Designing a minibinder against a serralysin C-terminal domain-containing protein

The target is a peptidase M10 serralysin C-terminal domain-containing protein from Nostocaceae.

Target sequence: MLTGGNGVDIFIFEYVSDSLLPNFDVIKDLKIGVDNINAQRAVNAADVVQLGNINALAESQIQGLLNITTFVANKAAIFSLGTGANQQTFLALNDAINGFSASNDAIIEITGFNGNLAKLAIV

Starting binder sequence: GKGYVVDDDLTVRTSEDGNTATFSYDPRTRTLTQLSGDDDAPIDLAEVRRVADRALRIARRLREAAA

Folding the sequences together gives this model.
């Protein structure tokens, strides 16, 4: 669980293995437009696709939503678990292969973010 | 996970399944001072220093892009 607190923060996921599905990190106070997320691959906000919802956090359900068409190599996606007040929001960072793999693609929970999701980028 | 957060005061924070540690980084001497966290937890200080230096490079890059 990561919290930035006040000020401008840089959240660093130097390797995809730093936040994989079995043991992913949670950013509790991400401030979109203020804070920065750094990973191996930069992704412009326009290339972070916003996708829909799944009802269980399992590789097969993520792969159904983040498939070879929607989850493009070297880019990122945002998806949700559940709906309403209990909805959790996730950022997925892809490797060089279209589609989602739990062993190769990073997952970071950003539930409770502030700001406009359409402006979220990876620097 | 093993993510890190670095603020603009060069405070480096990490949390690994509830083991939270906080460091202050002096880039002039490349020195870490642990401010909080369990001293018994196995924390790779070389990794923490490397992350802090990476954050400085990122901050410099972002500042230059905004100029």
């Amino acid at each position: 669980m990561l919290t930035g607190g006040n000020g401008v923060d840089i959240f660093i996921f130097e390797y995809v293995s730093d936040s994989l599905l079995p043991n992913f990190d949670v950013i509790k106070d991400l401030k979109i437009g203020v804070d920065n997320i750094n990973a191996q691959r930069a992704v412009n906000a326009a290339d972070v696709v916003q996708l829909g919802n799944i009802n269980a956090l399992a590789e097969s359900q993520i792969q159904g939503l983040l498939n070879i068409t929607t989850f493009v190599a070297n880019k990122a996606a945002i998806f949700s678990l559940g709906t309403g007040a209990n909805q959790q929001t996730f950022l997925a960072l892809n490797d060089a292969i279209n589609g989602f793999s739990a062993s190769n693609d990073a997952i970071i929970e950003i539930t409770g973010f502030n700001g406009n999701l359409a402006k979220l980028a990876i620097v | 996970g093993k993510g890190y957060v670095v603020d603009d005061d060069l405070t480096v924070r990490t949390s690994e399944d509830g083991n939270t540690a906080t460091f202050s980084y002096d880039p002039r001497t490349r020195t870490l001072t642990q401010l909080s966290g369990d001293d018994d937890a196995p924390i790779d200080l070389a990794e923490v220093r490397r992350v802090a230096d990476r954050a400085l490079r990122i901050a410099r890059r972002l500042r230059e892009a905004a100029a």

All structures here are computer models, and every effect on binding is predicted from them rather than measured.

The first step makes K2I+Y4F in the binder's first strand. K2 lies against target D18 and hydrogen-bonds through its backbone to target D18 and D25, while Y4 pairs backbones with target I12. Predicted affinity is lower. F4 keeps its pairing, but I2 only grazes the aspartates, and binder G1 and G3 lose their bonds to target D25. A branched hydrophobic residue may suit this acidic patch poorly.

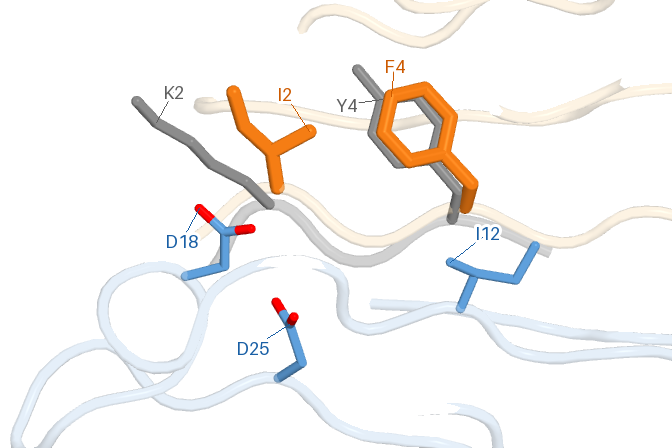
Y4F and K2I near target I12, D18 and D25, with old side chains gray, new ones orange and target residues blue. Only one of the repeated predictions is pictured each time, with dashes for its possible hydrogen bonds; the discussion ignores those that don't recur across predictions.

Next comes D8F+S15F. Loop residue D8 pairs backbones with target V8, and S15, in the second strand, hydrogen-bonds to the backbone of target M1. Predicted affinity is far lower, and the model finds no reliable placement for the binder. Phenylalanine cannot replace serine's hydroxyl bond, and either ring might crowd the interface.

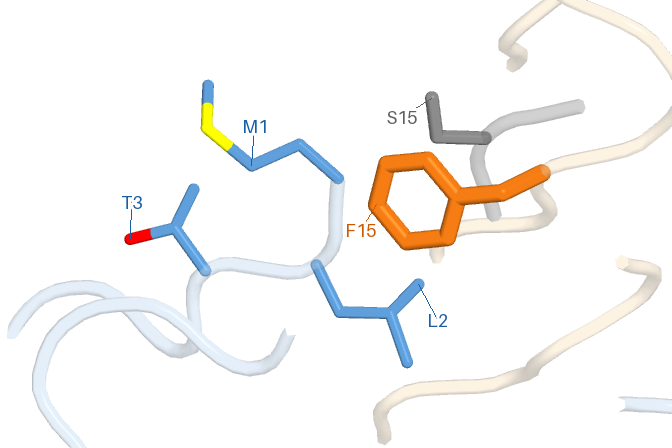
S15F beside target M1, L2 and T3.

In G3A+E47R, the first-strand glycine has a backbone bond to target D25, and the helical glutamate has no stable target contact. This time predicted affinity is higher, making the variant the best design so far. A3 nestles against target L2, F13 and D25. R47 lies along target E14 and Y15 and forms salt bridges with E14 and D18, although binder R54 loses its bridge to E14. Filling a small hollow and reversing a charge near acidic residues could both help.

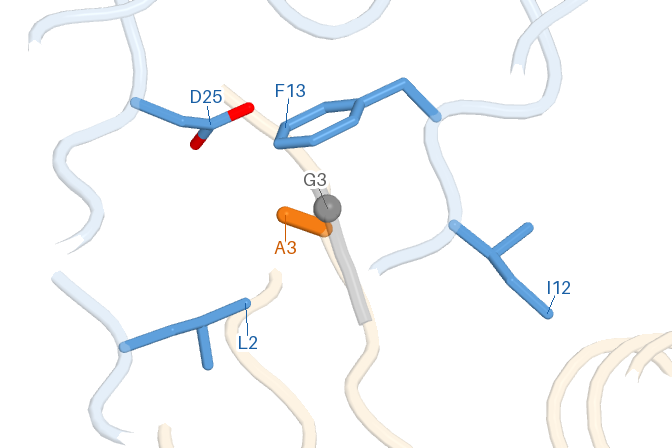
G3A among target L2, I12, F13 and D25.

Building on that design, A3Y+L62Q changes the alanine in this hollow and a helical leucine resting against target N36. The pair lowers predicted affinity. Q62 still meets N36, but Y3 loses target L2, and binder R13 loses its bond to target T3. The hollow may have room for a methyl group but not a ring.

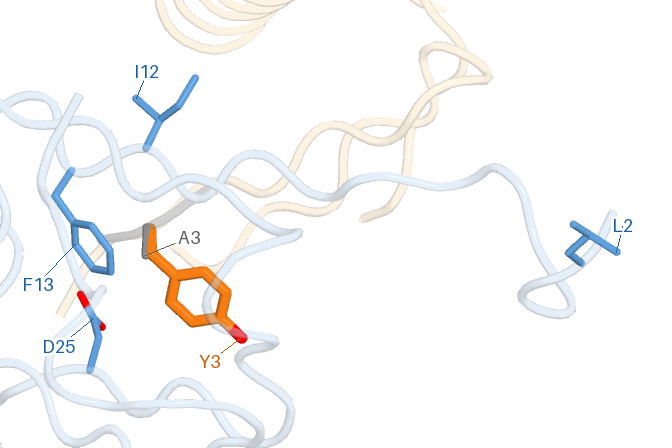
A3Y with target L2, I12, F13 and D25.

R54N+R61F alters the helix. R54 leans on target I12 and hydrogen-bonds to target N38 and the A39 backbone, whereas R61 only brushes target V123. Predicted affinity falls. N54 merely skims target E14, and F61 finds no lasting partner. Asparagine is probably too short to do the arginine's work.

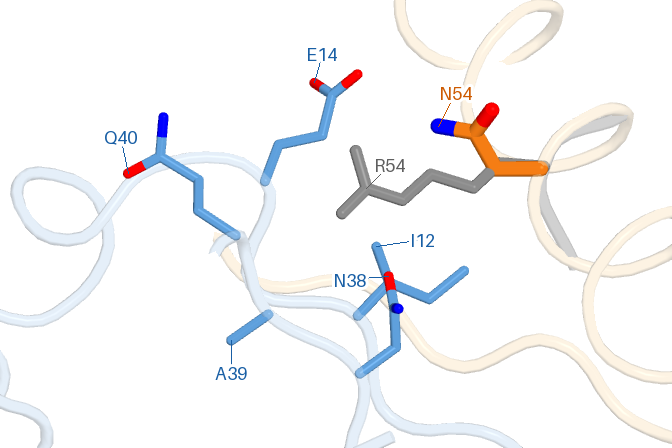
R54N near target I12, E14, N38, A39 and Q40.

Both residues changed in Y4V+V51R meet target I12, Y4 through its backbone and V51 from the helix. The result is lower predicted affinity. V4 stays paired, and R51 keeps I12 while adding salt bridges to target E14 and D18. However, binder A3, A5's future site V5, and R47 loosen from target L2, D9 and E14, respectively. The new arginine may compete with R47 for the same acids.

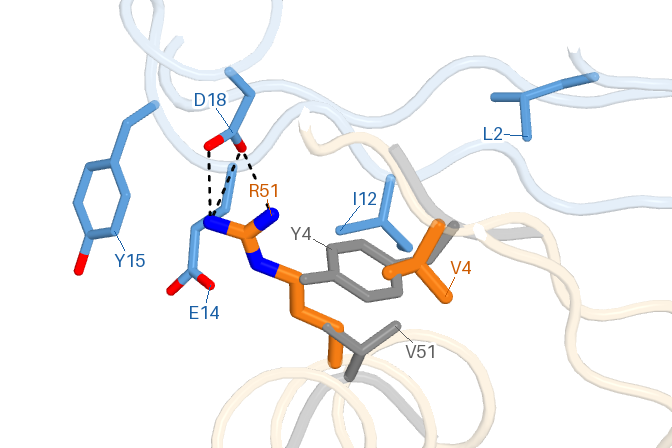
V51R and Y4V with target L2, I12, E14, Y15 and D18.

The following step is K2L+A55V+L62I. K2 holds target D18, while in the helix A55 lightly touches target I10 and I12, and L62 meets target N36. Predicted affinity drops sharply, with no dependable model of the complex. Losing the lysine or crowding the helix face with branched side chains could be responsible.

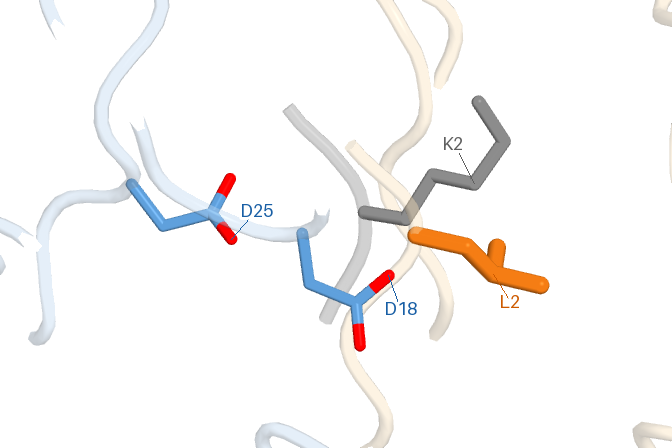
K2L near target D18 and D25.

K2Q+V6F changes first-strand residues that pair backbones with target D18 and I10, respectively. Predicted affinity is lower than for the best design so far. Both pairings survive, but binder D8 and R47 lose close contact with target V8 and E14. Glutamine lacks a positive charge to complement the aspartates, and the ring at position 6 may disturb its neighbors.

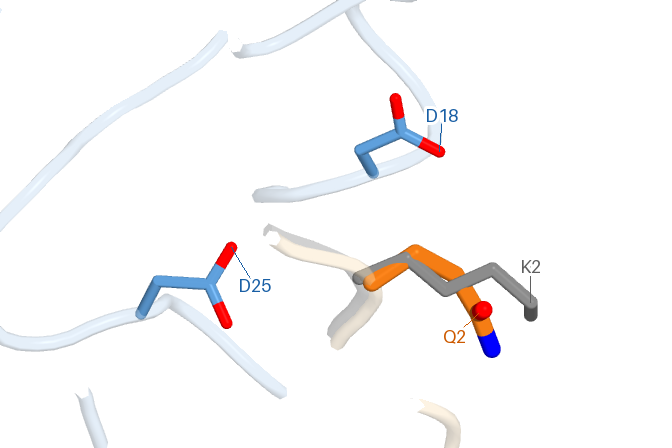
K2Q beside target D18 and D25.

In V5E+R47L, the valine lies against target D9 and F11, and the arginine engages target E14, Y15 and D18. Predicted affinity goes down. E5 keeps the valine's neighbors but brings a negative charge close to D9, while L47 forms no salt bridges and hardly reaches E14. Both mutations plausibly weaken the charge match, even though binder R54 regains its bridge to E14.

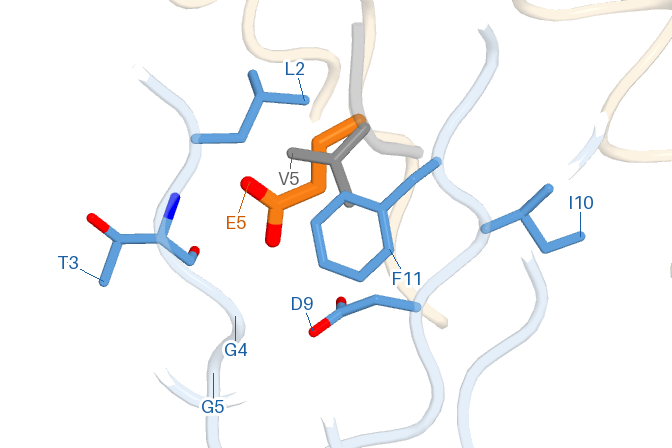
V5E with target D9, I10, F11 and nearby residues.

R50Q+L62Q replaces a helical arginine bridged to target E14 and the leucine beside target N36. This variant has lower predicted affinity. Q62 now hydrogen-bonds to N36, but Q50 has no persistent contact. Binder R54 picks up a bridge to E14, apparently without making up for the lost charge or the lost leucine.

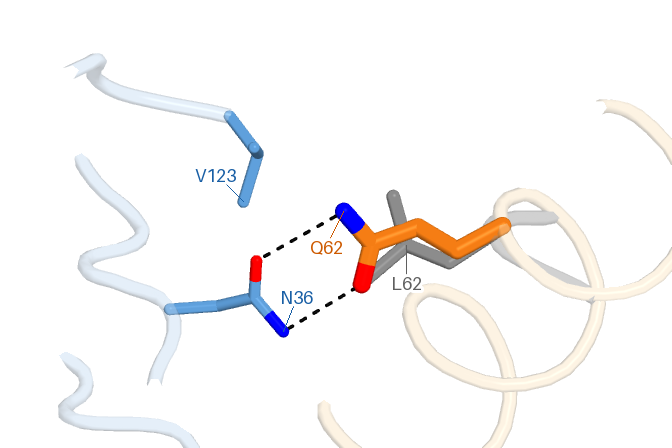
L62Q near target N36 and V123.

The next pair is V5A+R13K. V5 contacts target D9 and F11, and R13, in the second strand, hydrogen-bonds to the backbone of target T3 and G4. Predicted affinity rises, and this becomes the best design so far. A5 retains F11 but leaves D9, and K13 preserves the arginine's bonds. Binder G1, K2 and S15 regain bonds to target N23, D25 and M1, respectively. The smaller side chains may let the strands settle more closely.

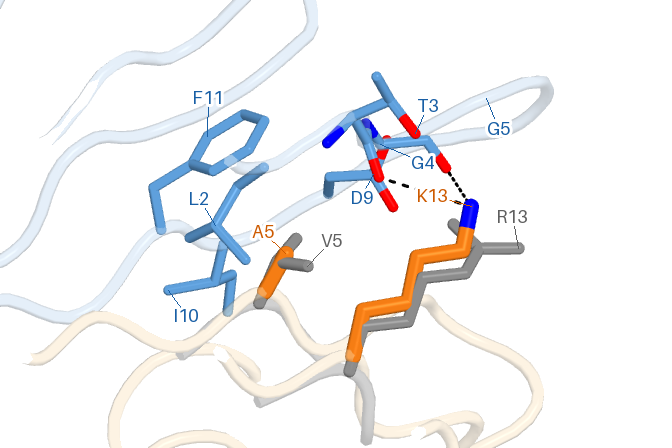
V5A and R13K with target T3, G4, D9, F11 and their neighbors.

From this design comes K2Y+V6P+D17R. K2 binds target D18 and D25, V6 pairs with target I10, and loop residue D17 hydrogen-bonds to target N23. Predicted affinity is much lower, and the binder cannot be placed with confidence. Proline is a natural suspect because it lacks the backbone NH used in strand pairing, but the other mutations may also contribute.

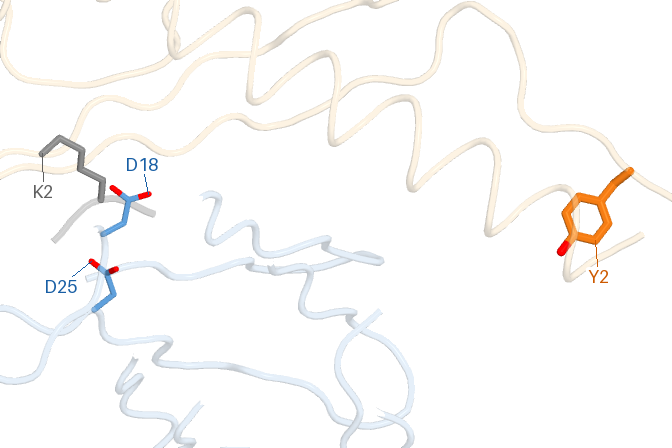
K2Y near target D18 and D25, with the variant laid onto the earlier design's pose.

D7S+S36A changes a first-strand aspartate close to the like charge of target D9, and a fourth-strand serine with no stable target contact. Predicted affinity is about the same, so neither mutation is kept. S7 hydrogen-bonds to D9, and binder D8 moves against target V8. The local chemistry looks more suitable, yet the pair brings no net gain.

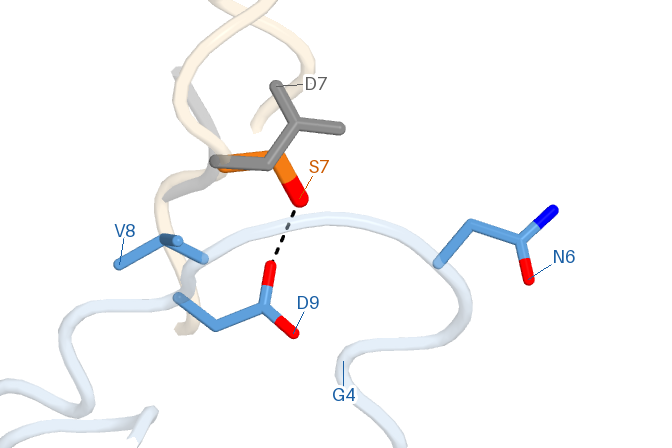
D7S among target G4, N6, V8 and D9.

In E16V+D38I+I58L, second-strand E16 and loop residue D38 have no regular target partners, while helical I58 sits against target I10 and N38. A large fall in predicted affinity follows. L58 keeps both contacts and adds target V123, while binder R47 loses target Y15. These small shifts do not explain so large a change.

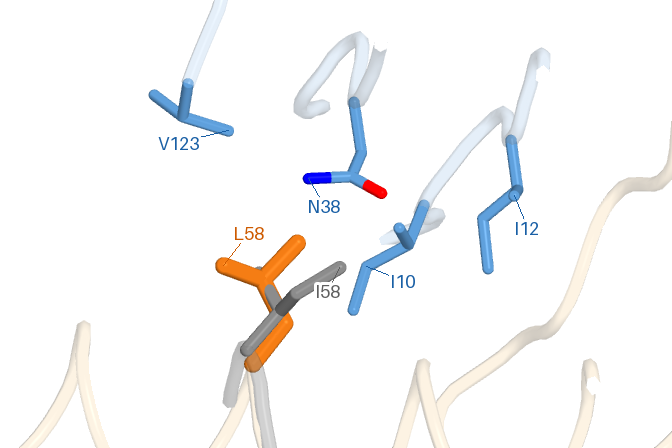
I58L with target I10, I12, N38 and V123.

K2L+V51I+I58L combines mutations of the lysine at target D18 and D25, the valine at target I12, and the isoleucine at target I10 and N38. Predicted affinity is far lower, and no trustworthy bound arrangement emerges. K2L and I58L have each appeared in another steep decline, which casts suspicion on both without isolating either.

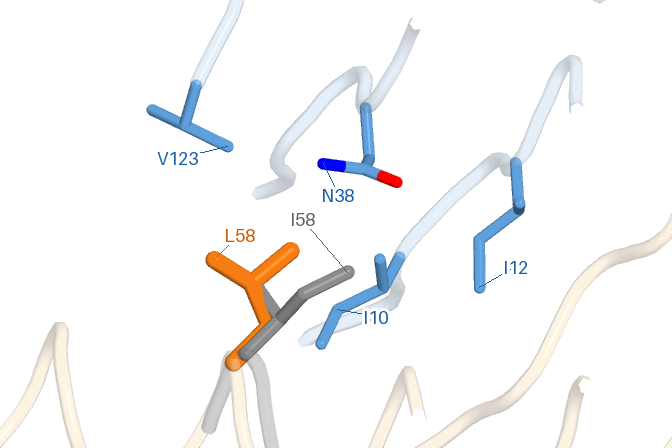
I58L near target I10, I12, N38 and V123.

Q34H+D38I involves fourth-strand and loop residues that have no sustained contact with the target. Predicted affinity is essentially unchanged, and the pair is set aside. Neither new residue engages the target. Since D38I is tolerated here, E16V or I58L is the likelier cause of the earlier fall in which it took part.

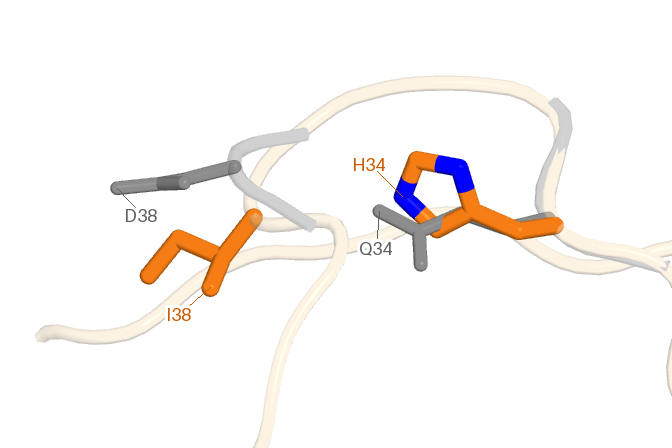
Q34H and D38I, with no target residue close enough to be drawn.

D7S+T20V+A67Q returns to the aspartate beside target D9, along with third-strand T20 and terminal A67, neither of which has a stable target contact. Predicted affinity is higher, and all three mutations enter the best design so far. S7 again bonds to D9, and binder D8 closes on target V8. Relieving repulsion may help, but D7S gave no gain alongside S36A, so V20 or Q67 may contribute indirectly.

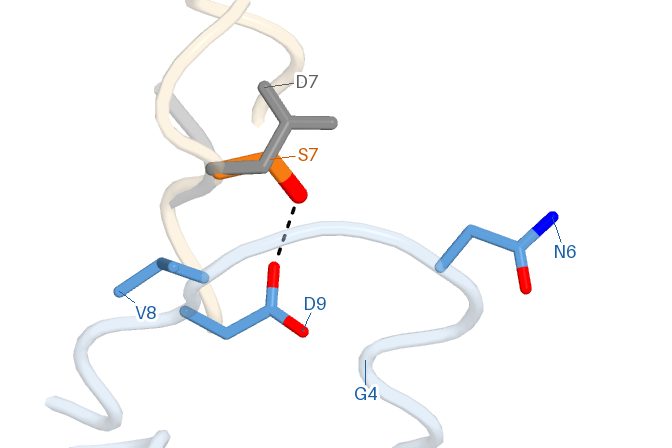
D7S with target G4, N6, V8 and D9.

D40A+P42A changes loop residues that make no lasting contact with the target. Predicted affinity stays about level, and the mutations are not carried forward. The alanines find no target partners either, which fits a loop lying outside the interface.

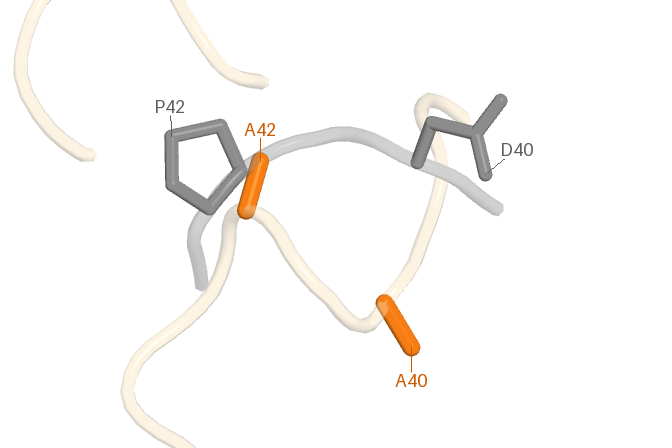
D40A and P42A, with the old binder laid onto the new pose and no target residue close enough to be drawn.

The best design overall carries G3A+V5A+D7S+R13K+T20V+E47R+A67Q. Its interface is modelled with confidence, and its predicted affinity is far higher than that of the starting binder.

Final binder sequence: GKAYAVSDDLTVKTSEDGNVATFSYDPRTRTLTQLSGDDDAPIDLARVRRVADRALRIARRLREAAQ

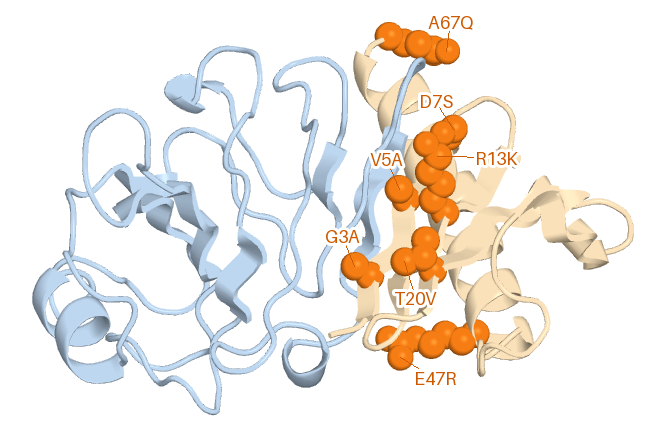
The final complex, with the target pale blue, the binder pale orange and side chains that differ from the start as orange spheres.

For this target, the predictions favor a binder strand that pairs through positions 2, 4, 6 and 8 with target D18, I12, I10 and V8. They favor alanine at positions 3 and 5, beside target F13 and F11, and allow serine at position 7 to bond with target D9. Binder K13 and S15 supply hydrogen bonds to the backbone at the target's N-terminus.

Around target E14, D18 and D25, the models favor positive charge from binder K2, R47 and R50. The long side chain of binder R54 reaches target N38, while hydrophobic V51, A55, I58 and L62 cover target I12, I10, N36 and V123.

The predictions argue against replacing binder K2, placing bulky rings at positions 3, 8 or 15, putting proline in the paired strand, or adding an acid beside target D9. Even conservative swaps on the helix face deserve caution. Because mutations are tested in groups, these preferences are inferences from combinations rather than established effects of single residues.